# Shaping a minibinder against a glutaredoxin-like protein

The target is a glutaredoxin-like protein from Protostomia, possibly a single domain of a longer chain. Its binding site is built mostly from loops, with contributions from helices and a strand.

Target sequence: MILSCQSPPGKRLPELTLYTKTPCPLCDDALEALSPALHRVTLRKVDITLPENRRWYKLYRYDIPVFHLNGAFLMKHRGDMKVLLEALEAWEGAESR

Starting minibinder, 69 residues: GPNMPLEEIITRKLIKIEDFLRRTPSSMAAAIEVRRLLSEVERKIDNDEATEEEIIKMLDGIVKIVEAN

A model of the two together, with the target as the first chain:
Amino acid sequence: MILSCQSPPGKRLPELTLYTKTPCPLCDDALEALSPALHRVTLRKVDITLPENRRWYKLYRYDIPVFHLNGAFLMKHRGDMKVLLEALEAWEGAESR
Amino acid sequence: GPNMPLEEIITRKLIKIEDFLRRTPSSMAAAIEVRRLLSEVERKIDNDEATEEEIIKMLDGIVKIVEAN
Repeated sequence: MILSCQSPPGKRLPELTLYTKTPCPLCDDALEALSPALHRVTLRKVDITLPENRRWYKLYRYDIPVFHLNGAFLMKHRGDMKVLLEALEAWEGAESR
Repeated sequence: GPNMPLEEIITRKLIKIEDFLRRTPSSMAAAIEVRRLLSEVERKIDNDEATEEEIIKMLDGIVKIVEAN
């Protein structure tokens, strides 16, 4: 009998970053459109209007909602489920290898 | 509504223009012209060469082309 006190490495969820502000009706709509898949990510919100985020404000003020997955640009203006699902399948496939 | 911030107005016009470009063959004359005009707007935004009101006016011109096609 082989006993192990170590847990095997678990799958990590990819980090989905939403660049947003308050209020942002388009961002709210985008998250709602993605809601069936949000359990497959760790969602992080970045408020572009905060002083520490001035670089993101200058880049994205006319583009929000902007989504990054694991730090790489994914999509802008909308939550597109096809785009997210394809990116998640690629991530999850790589994680299982 | 009539109190929508200028940033949101600009974003919604950009979305309309990009939807047109997504659904329209890239070789179509209207798509070529829209892409050219959009690139000029983006350059002015990047270089701070236009006010938001001026950006909206330029985008309205592009939206007229989009709506005609």

The site combines the target's L26, Y62 and H77, which offer surfaces to pack against, with its charged K21, K58, R61, D63, K76 and R78. The binder meets it mainly through helix 1. All structures and outcomes here are computer predictions, not measurements.

Each round mutates the parent sequence, meaning the best design so far, and is judged against it. Residues belong to the binder unless identified as the target's.

## Helix 1 along the target's loops

Round 1 combines I10L and L14F. I10 rests against target Y62, while L14 only grazes target Y62 and H77. The variant comes out far behind in the prediction. Both new side chains pack against target Y62, but D48 loses its salt bridge to target R61. Reshaping the packing around the tyrosine may displace the neighboring binder loop, though either mutation could be responsible.

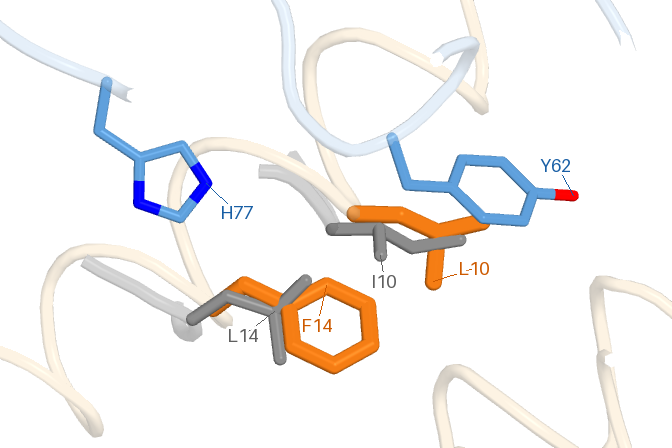
L14F and I10L near target Y62 and H77, with old side chains in gray, new ones in orange and target residues in blue. Throughout, dashed lines are the polar contacts of just the one model drawn; the text counts only contacts that most of the models share.

Round 2 tries E7K and E18Q. E7 forms a salt bridge with target K21, hydrogen-bonds to target Y57 and packs against target Y57 and Y62. E18 pairs with target K76 and hydrogen-bonds to target H77. A much weaker binder is expected. K7 keeps the tyrosine contacts and touches target R61, but Q18 makes no lasting contact. Both glutamates' salt bridges are gone, and a lysine now faces a positive patch, which probably outweighs a new bridge from D48 to target K58.

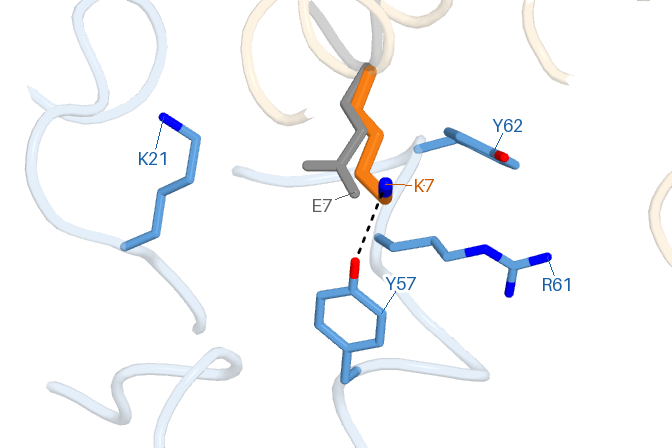
E7K beside target K21, Y57, R61 and Y62.

Round 3 changes the same glutamates, the partners of target K21 and K76, through E7D and E18Y. This design comes out ahead in the prediction and becomes the parent sequence. D7 retains the bridge to target K21 and the packing against target Y62, while letting go of target Y57. Y18 exchanges polar contacts for packing against target H77. An aromatic ring plausibly suits that histidine, although the two mutations are not separated here.

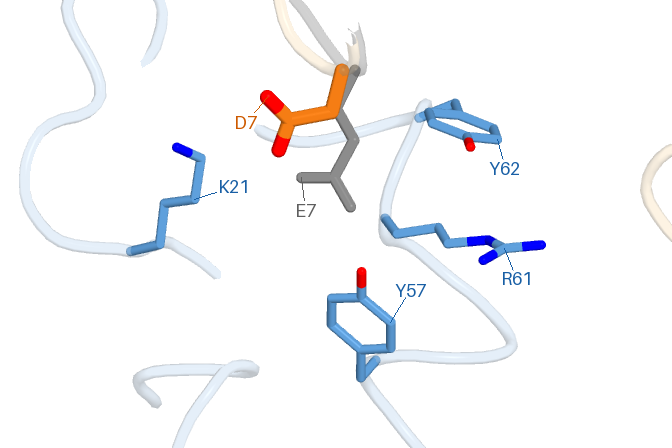
E7D with target K21, Y57, R61 and Y62.

Round 4 introduces T11V and D19Q. T11 lies against target L26 and Y62 and hydrogen-bonds to the latter's backbone; D19 pairs with target R78. The result is expected to be a weaker binder. Valine preserves the packing but has no hydroxyl for the hydrogen bond, and neutral Q19 finds no stable partner. Either lost polar interaction could explain the decline.

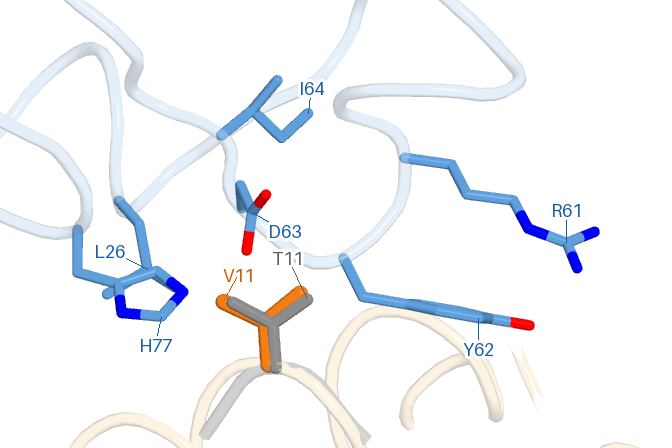
T11V among target L26, Y62, D63 and their neighbors.

## Helices 2 and 3 alongside helix 1

Round 5 makes A30D and I32R in helix 2, where neither original residue has a lasting target contact. The prediction is essentially unchanged, and the parent sequence stays. The new charged side chains also remain clear of the target, which probably explains why such different chemistry matters so little.

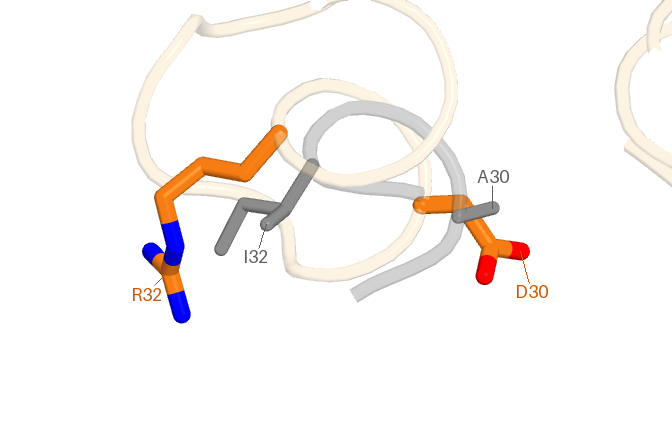
A30D and I32R, with no target residue close enough to draw.

Round 6 pairs I10L with D19P, altering residues that touch target Y62 and R78, respectively. The variant falls far behind in the prediction. It cannot be placed reliably on the target, so its contacts are unknown. Proline lacks both the acidic group and the backbone NH that a helix uses for hydrogen bonding, making it a likely culprit. However, I10L also appears in round 1 and may contribute.

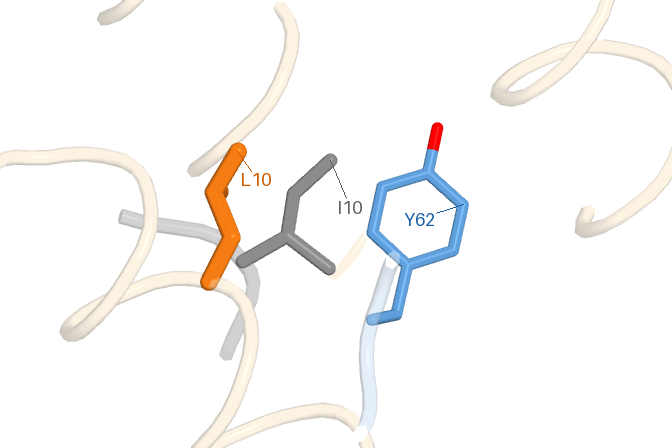
I10L next to target Y62.

Round 7 tests D7N and T11H. D7 contacts target K21 and Y62, while T11 touches target L26 and bonds to the backbone of target Y62. Predicted binding is much weaker. N7 loses the salt bridge and only brushes the tyrosine. H11 packs against target Y62, D63 and I64, bonding to the last one's backbone. Meanwhile, R12 and I15 leave target L26, and E8 leaves target P25. The larger ring may shift the helix just as its charge anchor is removed.

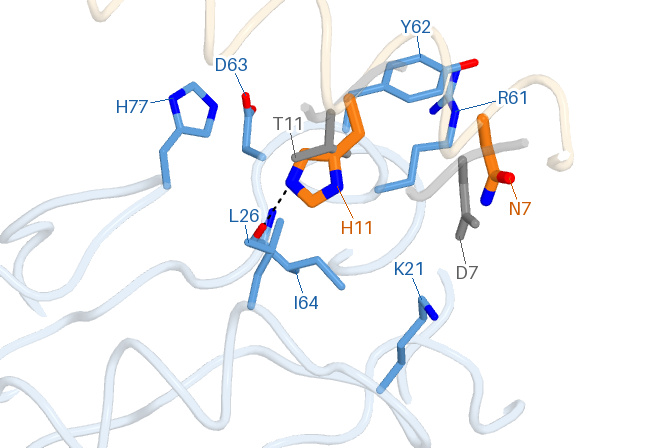
T11H and D7N near target K21, L26, Y62, D63 and I64.

Round 8 brings Y18F and D46E. Y18 leans on target H77, and D46 has only a glancing contact with target K58. The variant comes out about level in the prediction and is not kept. F18 still packs against the histidine, while E46 has no steady partner. This suggests that the ring at position 18 matters more than its hydroxyl.

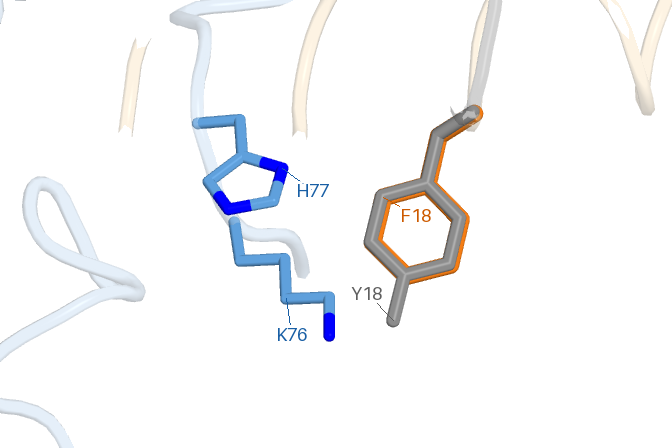
Y18F beside target K76 and H77.

Round 9 places A29P and K44A at helix 2 positions that do not engage the target. Expected binding hardly changes, so the parent sequence remains. Neither replacement gains a contact. Proline is apparently tolerated here, a reminder that its effect depends on where it sits.

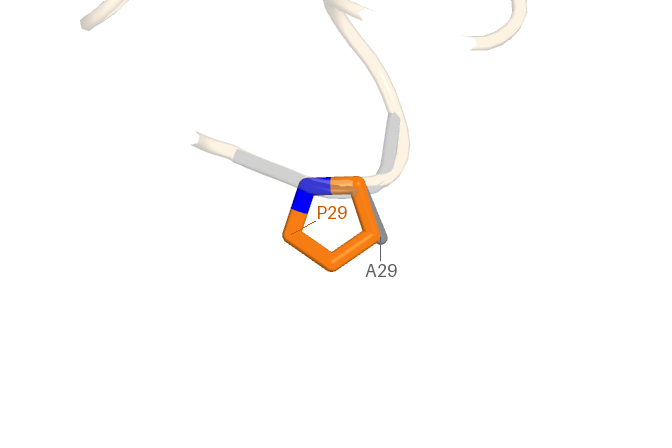
A29P, with no target residue within drawing distance.

Round 10 changes the lengths of two acids with D7E and E52D. D7 contacts target K21 and Y62; E52, in helix 3, packs against and hydrogen-bonds to that same tyrosine. The prediction is roughly a tie, and neither mutation is carried forward. E7 regains target Y57 and adds a bridge to target R61, D52 keeps the existing interactions, and I55 now packs against target Y62. The extra contacts bring no evident benefit, so charge may matter more than reach at position 7.

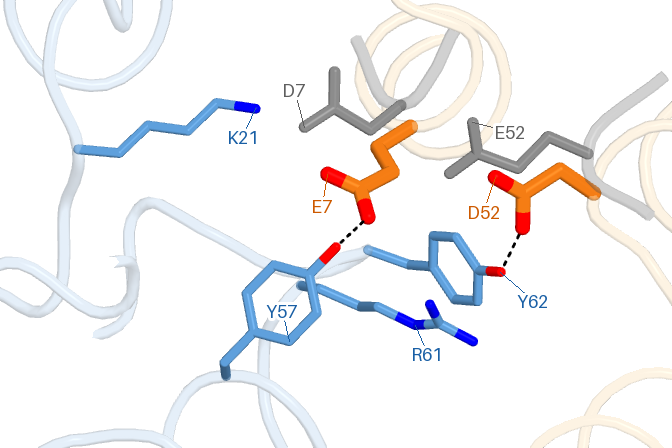
D7E and E52D with target K21, Y57, R61 and Y62.

## The middle of helix 1 and its surroundings

Round 11 combines I9Q and L14K. I9 makes no lasting target contact, and L14 merely skims target Y62. This variant is expected to be a stronger binder and becomes the parent sequence. Q9 stays out of the interface, while K14 forms a salt bridge with target D63, which T11 now also touches. Pairing an acid within this largely basic site is the likeliest explanation, although a contribution from I9Q cannot be excluded.

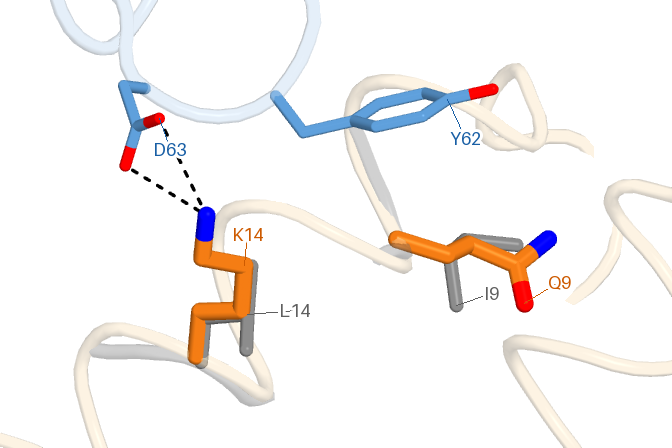
L14K and I9Q, shown with target Y62 and D63.

Round 12 tries T11W and I15D. T11 sits against target L26, Y62 and D63, and I15 spans target L26 and H77. The pair comes out behind in the prediction. W11 contacts target L26, D63 and H77 and bonds to the backbone of target I64. D15 hydrogen-bonds to target H77 and bridges to target R78, but D19 loses its own bridge there. Although Y18 gains contacts, E8 and R12 lose their packing, suggesting that the new interactions come at the expense of the existing fit.

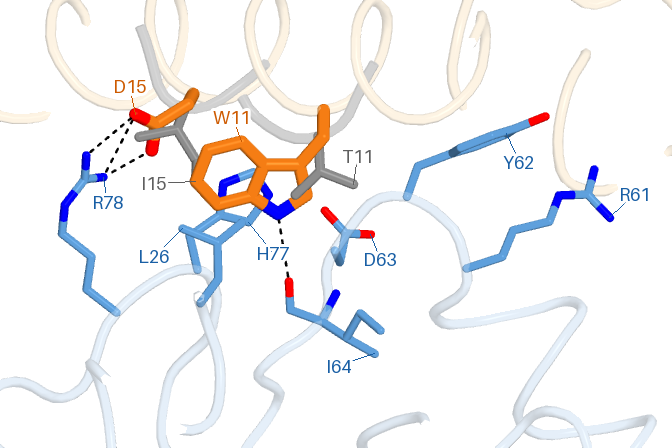
T11W and I15D among target L26, Y62, D63, I64, H77 and R78.

Round 13 joins I15D with E8W. E8 normally rests on target P25, and I15 on target L26 and H77. A weaker binder is predicted. W8 reaches target K21, C24, L26 and I64, while D15 touches target H77 and pairs with target R78. However, T11 loses target L26 and D63, and E42 approaches that like-charged aspartate. The tryptophan's broad contact may disturb the helix or simply fail to offset the missing isoleucine.

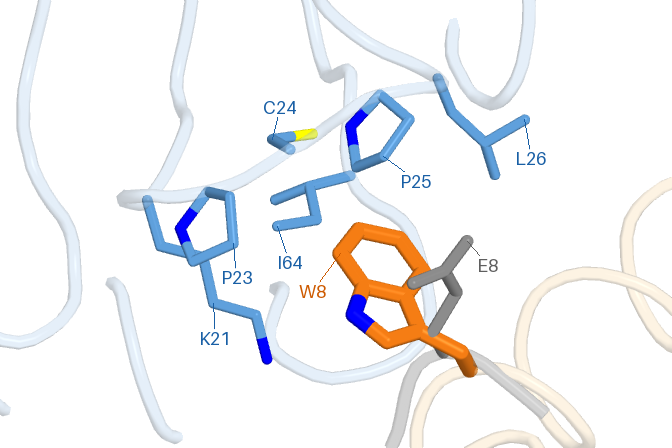
E8W near target K21, C24, P25, L26 and I64.

Round 14 substitutes E42L and K44L in helix 2, where neither residue holds a target contact. The prediction puts the variant about even with the parent sequence, which is retained. Neither leucine engages the target, so the added hydrophobic surface presumably has nothing there to bury itself against.

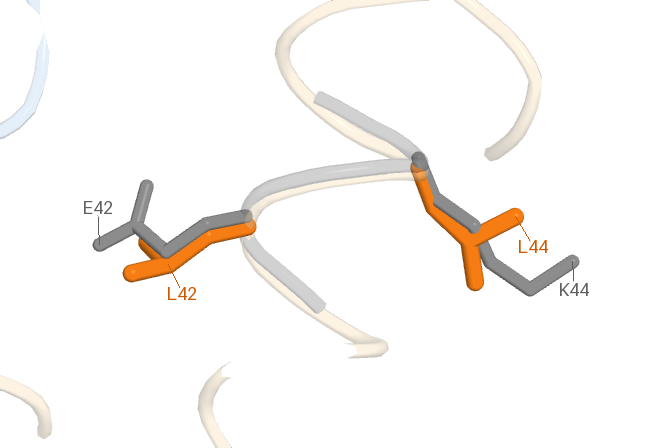
E42L and K44L, with no target residue near enough to show.

Round 15 makes I15E and Y18F. Both original residues touch target H77, and I15 also covers target L26. The design lands far behind in the prediction. Both replacements keep the histidine contact, but E15 gives up the leucine, and D46 loses a backbone hydrogen bond to target K58. Because Y18F is tolerated in round 8, a charge at hydrophobic position 15 is the more likely cause.

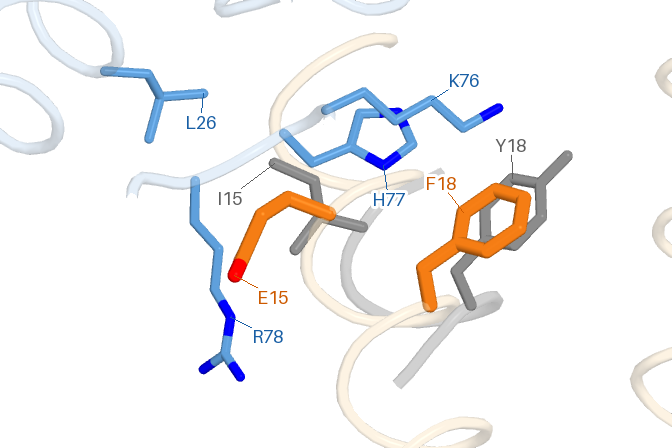
I15E and Y18F beside target L26, K76, H77 and R78.

## Facing the target's K21, P25 and L26

Round 16 applies D7Y and D19Q to the acids that pair with target K21 and R78. The variant is expected to bind much more weakly. Y7 hydrogen-bonds to target K21 and packs against it and target Y62, while Q19 has no stable contact. E8 and T11 also lose packing. Neutral groups seem to be poor substitutes for these salt bridges, consistent with rounds 4 and 7.

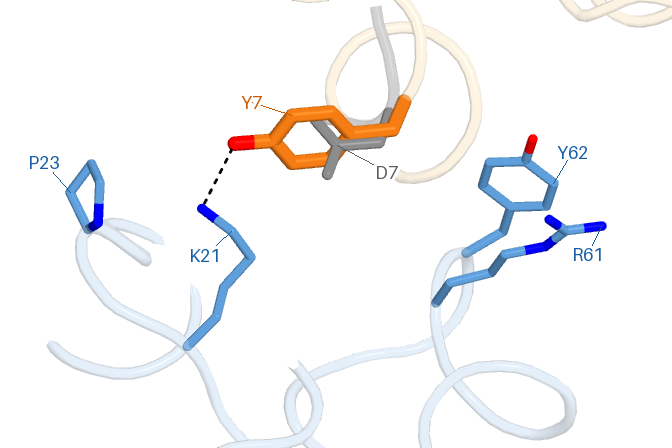
D7Y with target K21, P23, R61 and Y62.

Round 17 tests T11H with I55V. T11 holds its backbone hydrogen bond and its packing against target L26, Y62 and D63, whereas I55 scarcely reaches target Y62. The prediction places this design far behind. V55 has no lasting contact, and H11 again leaves target L26 and bonds to the backbone of target I64. D7 loses its salt bridge, and E8 and R12 lose their packing. The resemblance to round 7 suggests that histidine unseats helix 1.

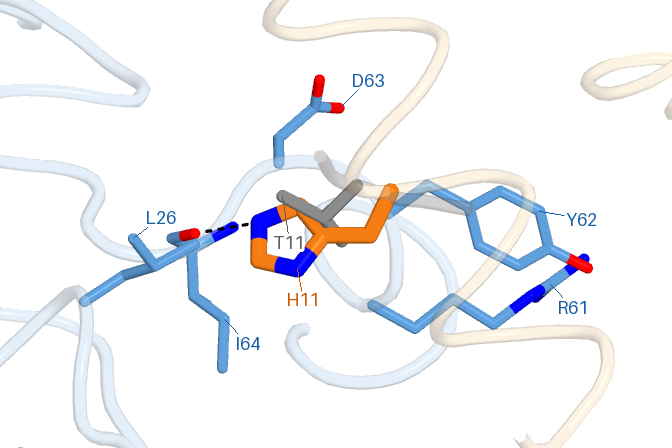
T11H among target L26, R61, Y62, D63 and I64.

Round 18 combines R12Y and I15A. Both original side chains lie against target L26, with I15 also meeting target H77. Expected binding is weaker. Y12 keeps the leucine contact, but A15 reaches only the histidine. T11 loses target L26 while gaining a bond to the backbone of target R61, and E8 replaces D7 as the partner of target K21. Alanine may be too small to maintain the packing, though R12Y could also drive the rearrangement.

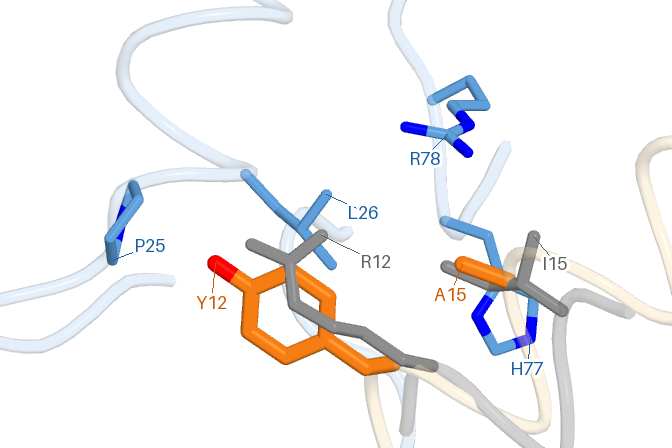
I15A and R12Y near target P25, L26, H77 and R78.

## The interface as a whole

The best design is the one from round 11, carrying E7D, I9Q, L14K and E18Y. It comes out far ahead of the starting design in the prediction, and its interface is modelled with confidence.

Final sequence: GPNMPLDEQITRKKIKIYDFLRRTPSSMAAAIEVRRLLSEVERKIDNDEATEEEIIKMLDGIVKIVEAN

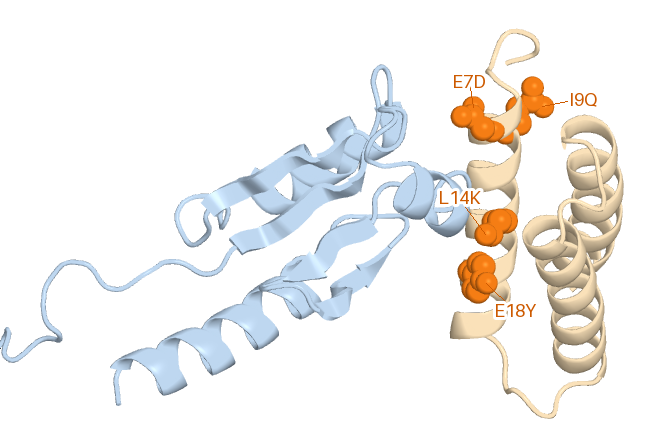
The final complex, with the target in pale blue, the binder in pale orange and side chains that differ from the start as orange spheres.

The predictions favor a helix 1 with compact packing at its center. That means threonine at position 11, where it can bond to the backbone of target Y62, and hydrophobic isoleucine at 15, between target L26 and H77. An aromatic ring at 18 appears to suit target H77, while I10, I45 and E52 surround target Y62.

Around this center, they favor matched charges: an acid at 7 for target K21, lysine at 14 for target D63, aspartate at 19 for target R78, and D48 for target K58 and R61. Because the mutations come in pairs, these individual preferences remain inferences.

The changes to avoid, as far as the predictions show, are removing the acids at 7 or 19, enlarging position 11 or taking away its hydroxyl, making position 15 acidic or very small, and putting proline in the contacting stretch of helix 1. Mutations away from the interface offer little on their own, and extra contacts tend not to help when they displace existing ones.